How does a small protein grip a mostly helical surface where greasy side chains sit among charged ones? Nonpolar groups gain from being covered, while charges pay for leaving water unless they find a partner, so a binder has to satisfy both at close quarters. The target here is ribose 5-phosphate isomerase from Bacillota, possibly just one domain of it, and the binder is a 92-residue minibinder.

Target sequence: MSNYFNDKRGQYEKIINILCEYKGINREKLLEILKDKECKYLFFLLIKKYGCDDMKMIQQDFPSINTKNINSNFRKAREKILLNTKIRNMYFEAENVLEKIE

Starting binder: DLIGPIEVYVLEFDGDDFTVRLYPAKRVRIEASRDRVTVTLRLRDTGETLTYSAPRSRSTIENLPPQGRRQLIMVKLGNIELLVVRRLSASQ

Co-folded model of the target and the binder:
């Protein structure tokens, strides 16, 4: 059986890769994900959707993120799913990619 | 009734503010009678039923263009908006 921490780390890395590809950046530039509101909202939506929101894991890449940041941004991102067609479409496209990758 | 993996986003306005709740559902019924529009959700995890209703004159039902393999329905019930997101099977 897979280790559950390794499974969540793998999902987290897939999410990071999708967002980096969307922005056209290397993983070394992953901090730029949080500078773009659309990618930021997608990041928080996806980590919550797939349960990859472990603080120790995320803080290795984003040291300034805390639980308040995650929850606040997730709540705002849920609003965008309902109210913003562009963000809604980007989120569903990311879901399609993640669920097709075994 | 709409059946399958469904997510329903429910927006409620409170003055100038609003909140959005997300309900995973296994069944959604949207009924329009002469007088009222009613949306009934059967929740996936608990099996509980949530019901939202408003007078027909303060209600709309709009089928949005599908997104990928998702059926999208926007329902407005007075000061409440619901976005129903139903995943379609690969054979649809």
């Amino acid at each position: 059986m897979s280790n559950y921490f390794n499974d969540k780390r793998g999902q987290y890395e897939k999410i990071i890769n999708i967002l980096c590809e969307y922005k056209g950046i290397n993983r070394e530039k992953l901090l730029e994900i949080l500078k773009d509101k659309e990618c930021k909202y997608l990041f928080f939506l996806l980590i919550k959707k797939y349960g990859c929101d472990d603080m120790k894991m995320i803080q290795q890449d984003f040291p300034s993120i805390n639980t308040k940041n995650i929850n606040s941004n997730f709540r705002k991102a849920r609003e965008k799913i309902l109210l913003n067609t562009k963000i809604r479409n980007m989120y569903f496209e990311a879901e399609n990619v993640l669920e097709k990758i075994e | 009734d709409l059946i399958g993996p469904i997510e329903v986003y429910v927006l409620e306005f409170d003055g100038d503010d609003f909140t959005v709740r997300l309900y995973p559902a296994k069944r959604v019924r949207i009924e329009a009678s002469r007088d009222r529009v009613t949306v009934t959700l059967r929740l996936r995890d608990t099996g509980e039923t949530l019901t939202y209703s408003a007078p027909r004159s303060r209600s709309t039902i709009e089928n949005l263009p599908p997104q990928g393999r998702r059926q999208l329905i926007m329902v407005k019930l007075g000061n409440i908006e619901l976005l129903v997101v139903r995943r379609l099977s690969a054979s649809q």

Every structure and outcome that follows is computed rather than measured, so all that is said about binding is a prediction. The starting design, which the prediction cannot place reliably on the target, serves as the running best as we begin.

## Trial 1: L11S+V20A

Leu11 and Val20 lie in the binder's first and second strands, with no dependable contacts to inspect. What happens if L11S+V20A shrinks both? The variant comes out level in the prediction and still lacks a reliable placement. We keep the starting design.

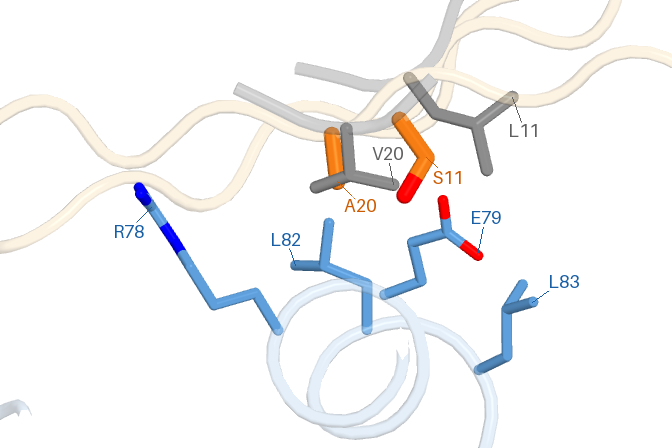
L11S+V20A near target Arg78, Glu79, Leu82 and Leu83, with old side chains gray, new ones orange and target residues blue. In every panel, a dashed line is a polar contact in that particular model; the description keeps to bonds found in a majority of the models.

## Trial 2: M74Q

The binder's Met74, in strand six, has no established partner either. Does M74Q, which keeps a similar length but adds a polar amide, make a difference? In the prediction it comes out behind. Neither version docks convincingly, so contacts cannot tell us why.

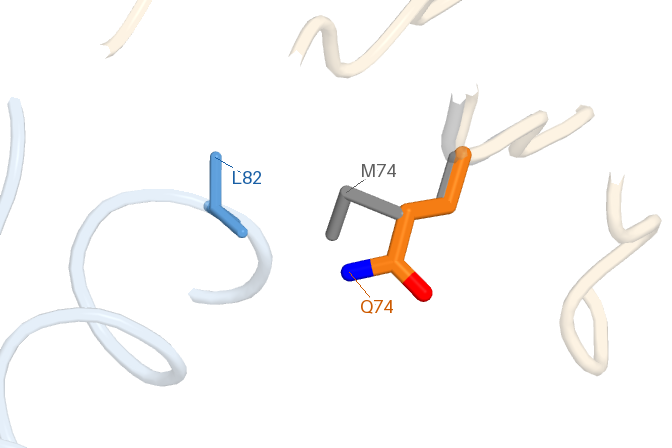
M74Q near target Leu82, with the old binder laid onto the new pose.

## Trial 3: L22V

What about L22V, which shortens the binder's Leu22 in strand two, where contacts are likewise unknown? This substitution comes out behind in the prediction, with its placement unresolved. Valine generally suits strands, but that preference is evidently not enough here.

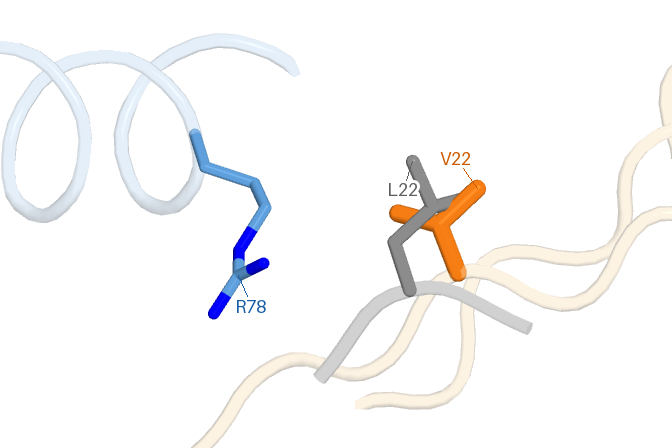
L22V near target Arg78.

## Trial 4: Y9L+L72I

Y9L+L72I removes the ring of the binder's Tyr9 in strand one and shifts the branch of Leu72 in strand six. Neither has a known partner yet. How does the pair fare? It comes out behind in the prediction, with no trustworthy pose and no way to divide the blame.

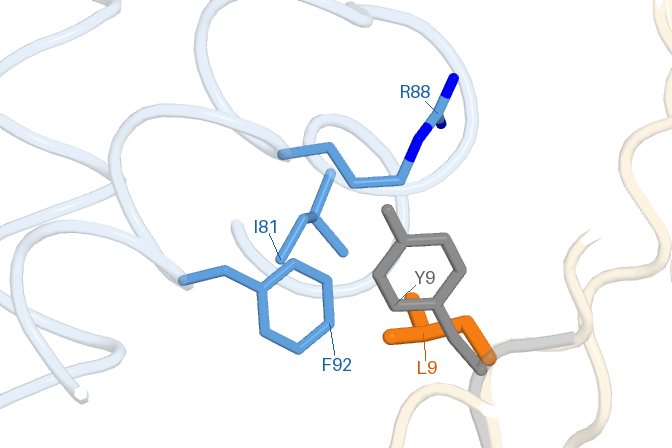
Y9L near target Ile81, Arg88 and Phe92, with the old binder laid onto the new pose.

## Trial 5: E7V+L11W

Suppose the binder's first strand, its contacts still undefined, becomes greasier. What follows when E7V+L11W removes a charge and adds a large ring? The prediction puts the variant behind. Its placement stays uncertain, and either substitution could be responsible.

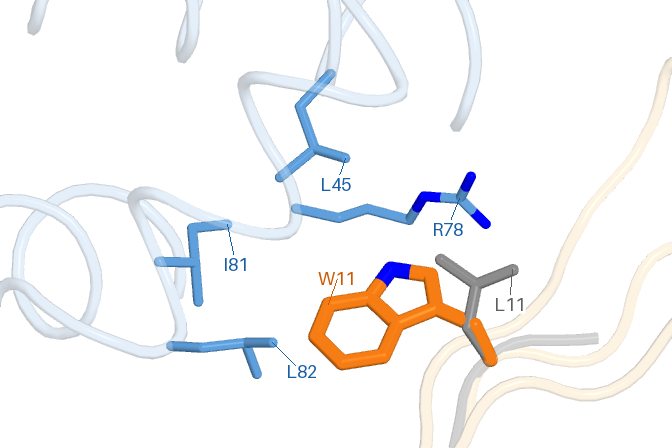
L11W near target Leu45, Arg78, Ile81 and Leu82, with the old binder laid onto the new pose.

## Trial 6: L11Y

And if L11Y alone puts a ring in place of the binder's Leu11, still without a known partner? It too comes out behind in the prediction. Both variants with an aromatic here have lost ground, hinting that rings fit poorly, though no reliable pose confirms it.

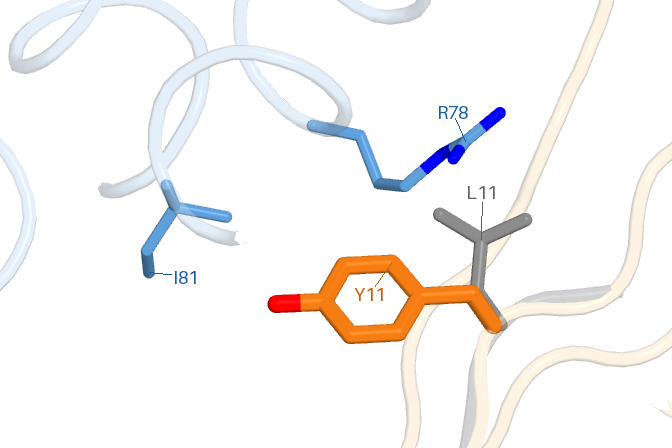
L11Y near target Arg78 and Ile81, with the old binder laid onto the new pose.

## Trial 7: F13Y

The binder's Phe13 sits further along strand one, with no defined contacts. How much can the single hydroxyl added by F13Y matter? The variant comes out ahead in the prediction and becomes the running best. Tyr13 makes no consistent contact with the target, so direct interactions do not explain the gain.

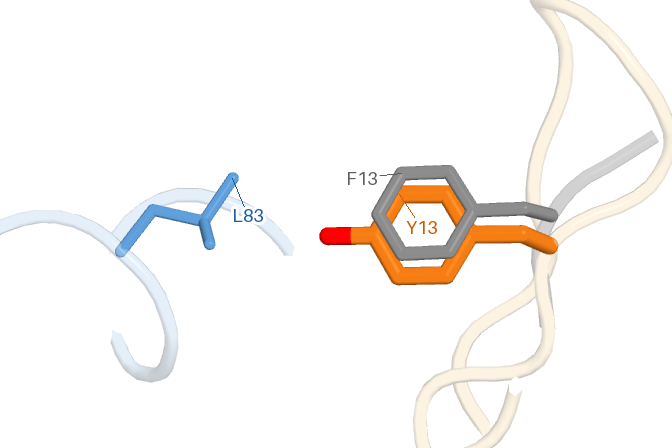
F13Y near target Leu83.

## Trial 8: L11R

In the running best, the binder's Leu11 rests against target Leu82. What does L11R do by putting a long, positive side chain there? It comes out ahead in the prediction and is carried forward. Arg11 only grazes target Leu82, and the binder's Tyr9 loses its packing on that residue, while the binder's Leu83 now leans on target Arg88. The benefit may come from a shift in how the binder sits.

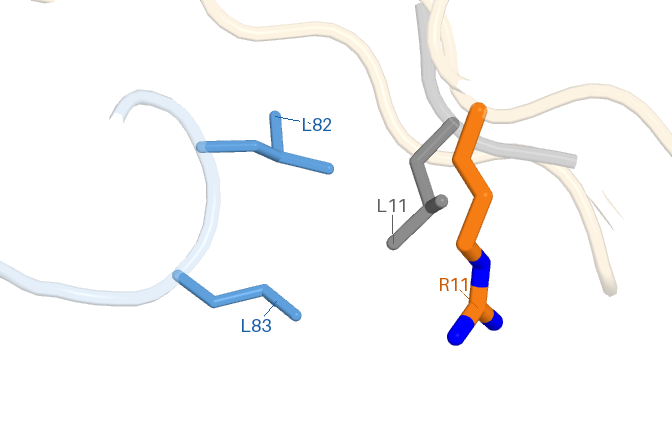
L11R near target Leu82 and Leu83.

## Trial 9: P24V+E81R

The binder's Pro24, in strand two, has no lasting target contact, and its Glu81, in strand seven, just brushes target Leu82 and Leu83. What comes of P24V+E81R, which replaces a proline and reverses a charge? The pair comes out far ahead in the prediction, giving a new running best.

Val24 stays clear of the target, but Arg81 packs against both leucines, probably through its hydrocarbon stem. The binder's Arg11 now lies against target Glu79 and forms a salt bridge with it, and the binder's Asp17 pairs with target Arg75. Arginine may suit this mix of grease and charge, while valine may steady the strand. We cannot credit either substitution alone.

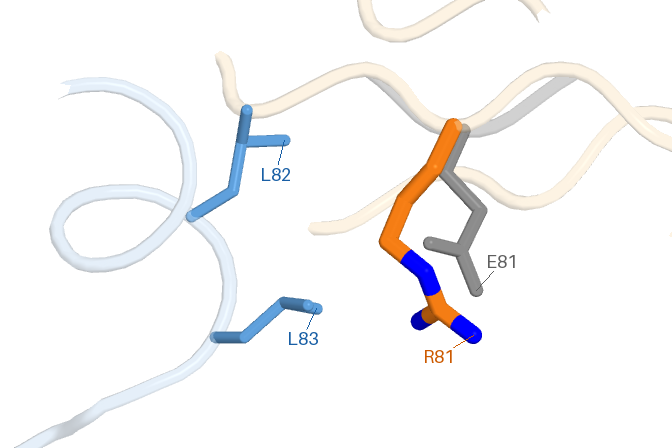
E81R near target Leu82 and Leu83.

## Trial 10: Y9F

The binder's Tyr9 now nestles against target Arg78, Ile81 and Leu82. Does it matter if Y9F removes its hydroxyl? The prediction has the two level, so tyrosine stays. Phe9 loses the Arg78 contact but keeps Ile81 and Leu82, suggesting that the ring's nonpolar packing does most of the work.

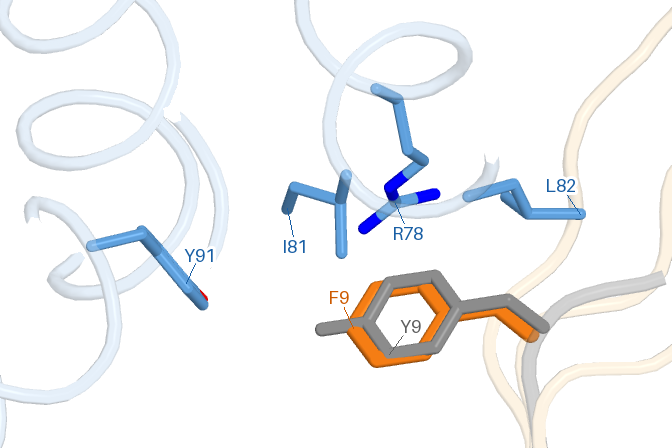
Y9F near target Arg78, Ile81, Leu82 and Tyr91.

## Trial 11: F18Y

In strand two, the binder's Phe18 lies against target Arg75 and Glu79. What does a hydroxyl, added by F18Y, do among these charges? The variant comes out even in the prediction and is not kept. Tyr18 preserves the packing and hydrogen-bonds to Glu79, but an exposed bond may merely replace one with water.

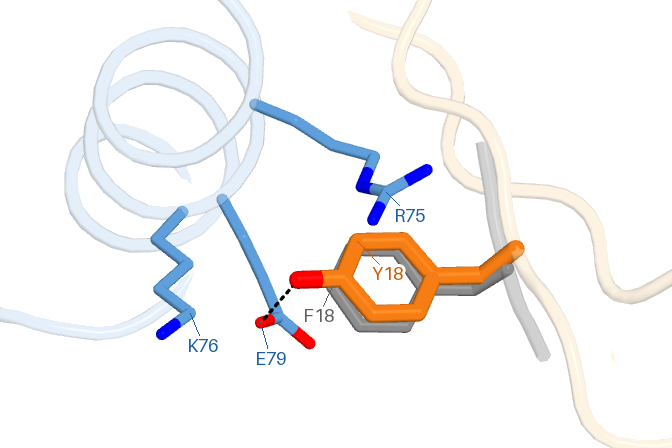
F18Y near target Arg75, Lys76 and Glu79.

## Trial 12: Y9E+M74Q

Y9E+M74Q puts an acid in place of the binder's Tyr9, which covers target Arg78, Ile81 and Leu82, and an amide in place of Met74, which skims target Leu82 and Arg88. How does this more polar face do? It comes out far behind in the prediction, and the binder can no longer be placed reliably. Lost nonpolar packing is a plausible cause, but the pair cannot show which substitution matters.

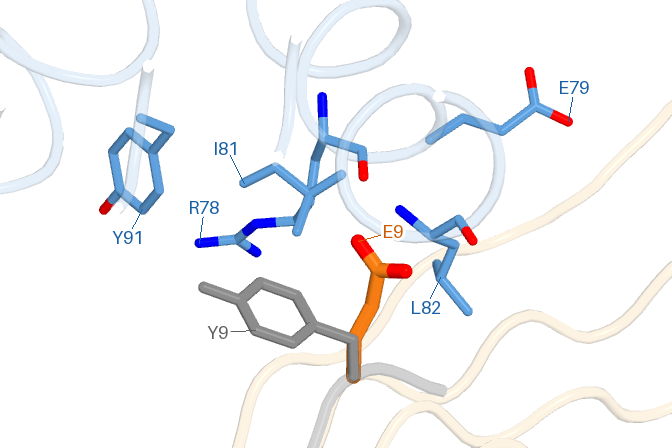
Y9E near target Arg78, Glu79, Ile81, Leu82 and Tyr91, with the variant laid onto the earlier design's pose.

## Trial 13: Y9E

What if Y9E comes alone, replacing the binder's ring on target Arg78, Ile81 and Leu82 while Met74 stays? Again the result is far behind in the prediction, with no dependable pose, so this substitution suffices for the damage. Since phenylalanine is tolerated, the likely trouble is losing the ring and pressing a charge against a greasy patch, even with Arg78 nearby.

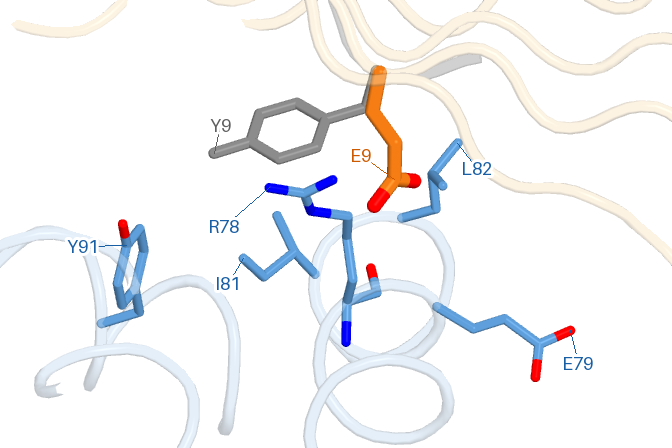
Y9E near target Arg78, Glu79, Ile81, Leu82 and Tyr91, with the variant laid onto the earlier design's pose.

## Trial 14: R70A+L72K

In strand six, the binder's Arg70 and Leu72 both pack on target Phe92, and Arg70 also forms a salt bridge with target Glu95 and a hydrogen bond with Asn96. What happens when R70A+L72K moves the positive charge two positions along? The prediction puts it far behind, and the docking becomes uncertain. Alanine cannot make those polar contacts, and lysine probably covers Phe92 poorly, though the effects are not separated.

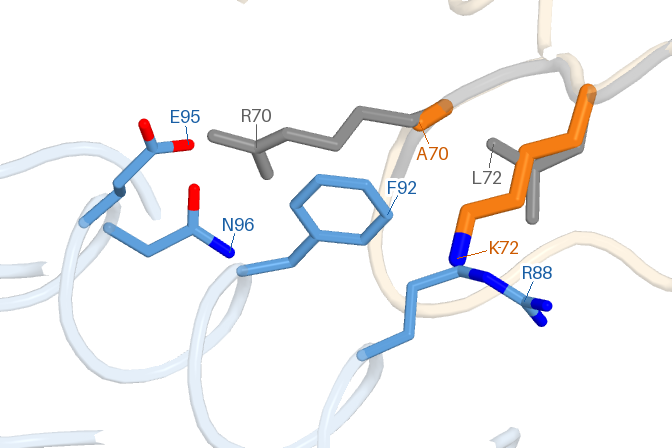
R70A+L72K near target Arg88, Phe92, Glu95 and Asn96, with the variant laid onto the earlier design's pose.

## Trial 15: M74Q

The binder's Met74 makes only glancing contact with target Leu82 and Arg88. How does M74Q alone fare on the present running best? It comes out level in the prediction, and methionine stays. Gln74 hydrogen-bonds to the backbone of target Leu82, perhaps offsetting the cost of its polarity. The same substitution lost ground in the starting design, so its effect depends on context.

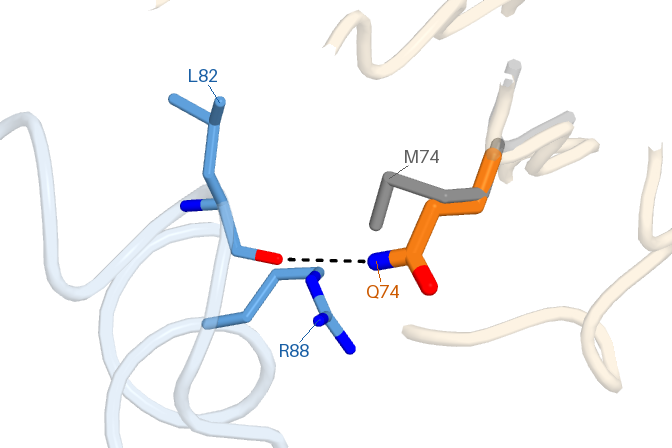
M74Q near target Leu82 and Arg88.

## Trial 16: F18L+M74S

F18L+M74S shrinks the binder's Phe18, which rests on target Arg75 and Glu79, and Met74, which skims target Leu82 and Arg88. What does the interface make of that? In the prediction the variant draws level, leaving the running best unchanged.

Neither new side chain holds a target contact. The binder's Asp17 loses its salt bridge to target Arg75 and its Arg81 slips off target Leu82, while its Arg11 gains packing on target Leu83. This edge of the interface seems able to rearrange at little cost.

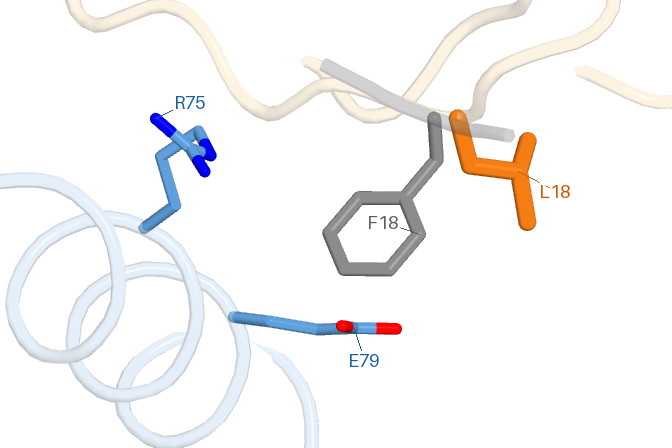
F18L near target Arg75 and Glu79.

## Trial 17: R69Y

From a loop, the binder's Arg69 packs against Glu102, the target's last residue, and hydrogen-bonds to its backbone. What is the effect of R69Y, a neutral ring for a flexible cation? Far behind is where it lands in the prediction, with no reliable placement. The acidic chain end probably favors arginine's charge and reach.

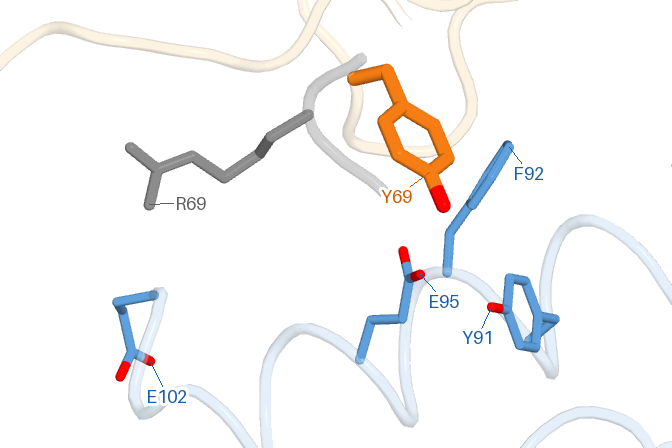
R69Y near target Tyr91, Phe92, Glu95 and Glu102, with the variant laid onto the earlier design's pose.

## Trial 18: R81W

The binder's Arg81 lies across target Leu82 and Leu83. How does R81W, with its broad aromatic surface, compare? It comes out behind in the prediction. Trp81 packs on the same leucines, but the binder's Arg11 loses its packing and salt bridge with target Glu79, and its Asp17 parts from target Arg75. The bulkier ring may nudge these charged pairs apart.

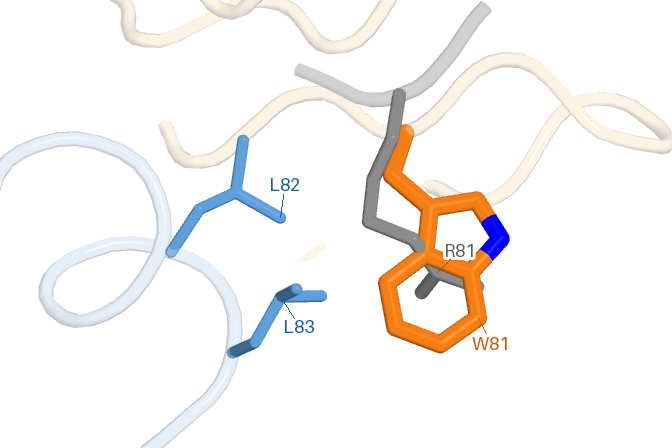
R81W near target Leu82 and Leu83.

## What this target wants

The overall best is the design from trial 9, carrying L11R+F13Y+P24V+E81R. It comes out far ahead of the start in the prediction, with a confidently modelled interface.

Final binder: DLIGPIEVYVREYDGDDFTVRLYVAKRVRIEASRDRVTVTLRLRDTGETLTYSAPRSRSTIENLPPQGRRQLIMVKLGNIRLLVVRRLSASQ

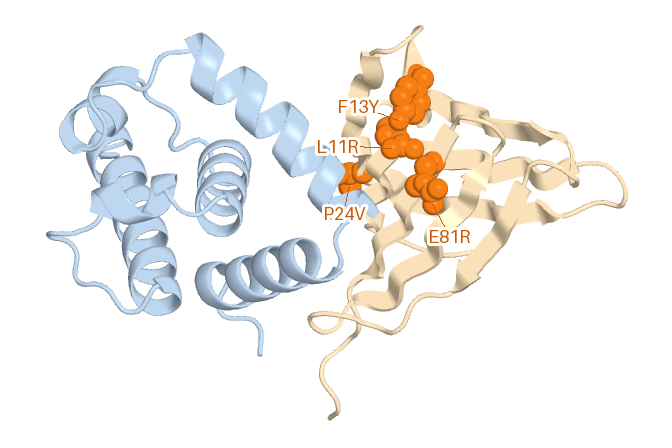
The final complex, with the target pale blue, the binder pale orange and side chains that differ from the start as orange spheres.

The predictions favor covering two nonpolar patches. Target Ile81 and Leu82 take an aromatic ring at binder position 9, tyrosine or phenylalanine, alongside the binder's Leu83. Target Phe92 is covered by the binder's Arg70, Leu72 and Val85.

Around these patches, the predictions favor arginines that combine packing with polar contacts: binder Arg11 at target Glu79, Arg69 at Glu102, and Arg70 at Glu95 and Asn96. Binder Arg81 does better than tryptophan on target Leu82 and Leu83. Further modelled contacts, not tested individually, join binder Glu7 to target Lys49, Asp17 to Arg75, Val20 to Arg78 and Glu79, Gln67 to Thr85 and Arg88, Gly68 to Asn96, and Arg87 to Glu95 and Glu99. Binder Glu7 and Arg87 also sit near like charges, target Glu95 and Lys49 respectively.

Binder positions 18 and 74 appear forgiving in the final design, and an extra hydrogen bond at either brings no predicted gain. The predictions weigh against an acid at position 9, tyrosine at 69, tryptophan at 81, and giving up Arg70 and Leu72 together.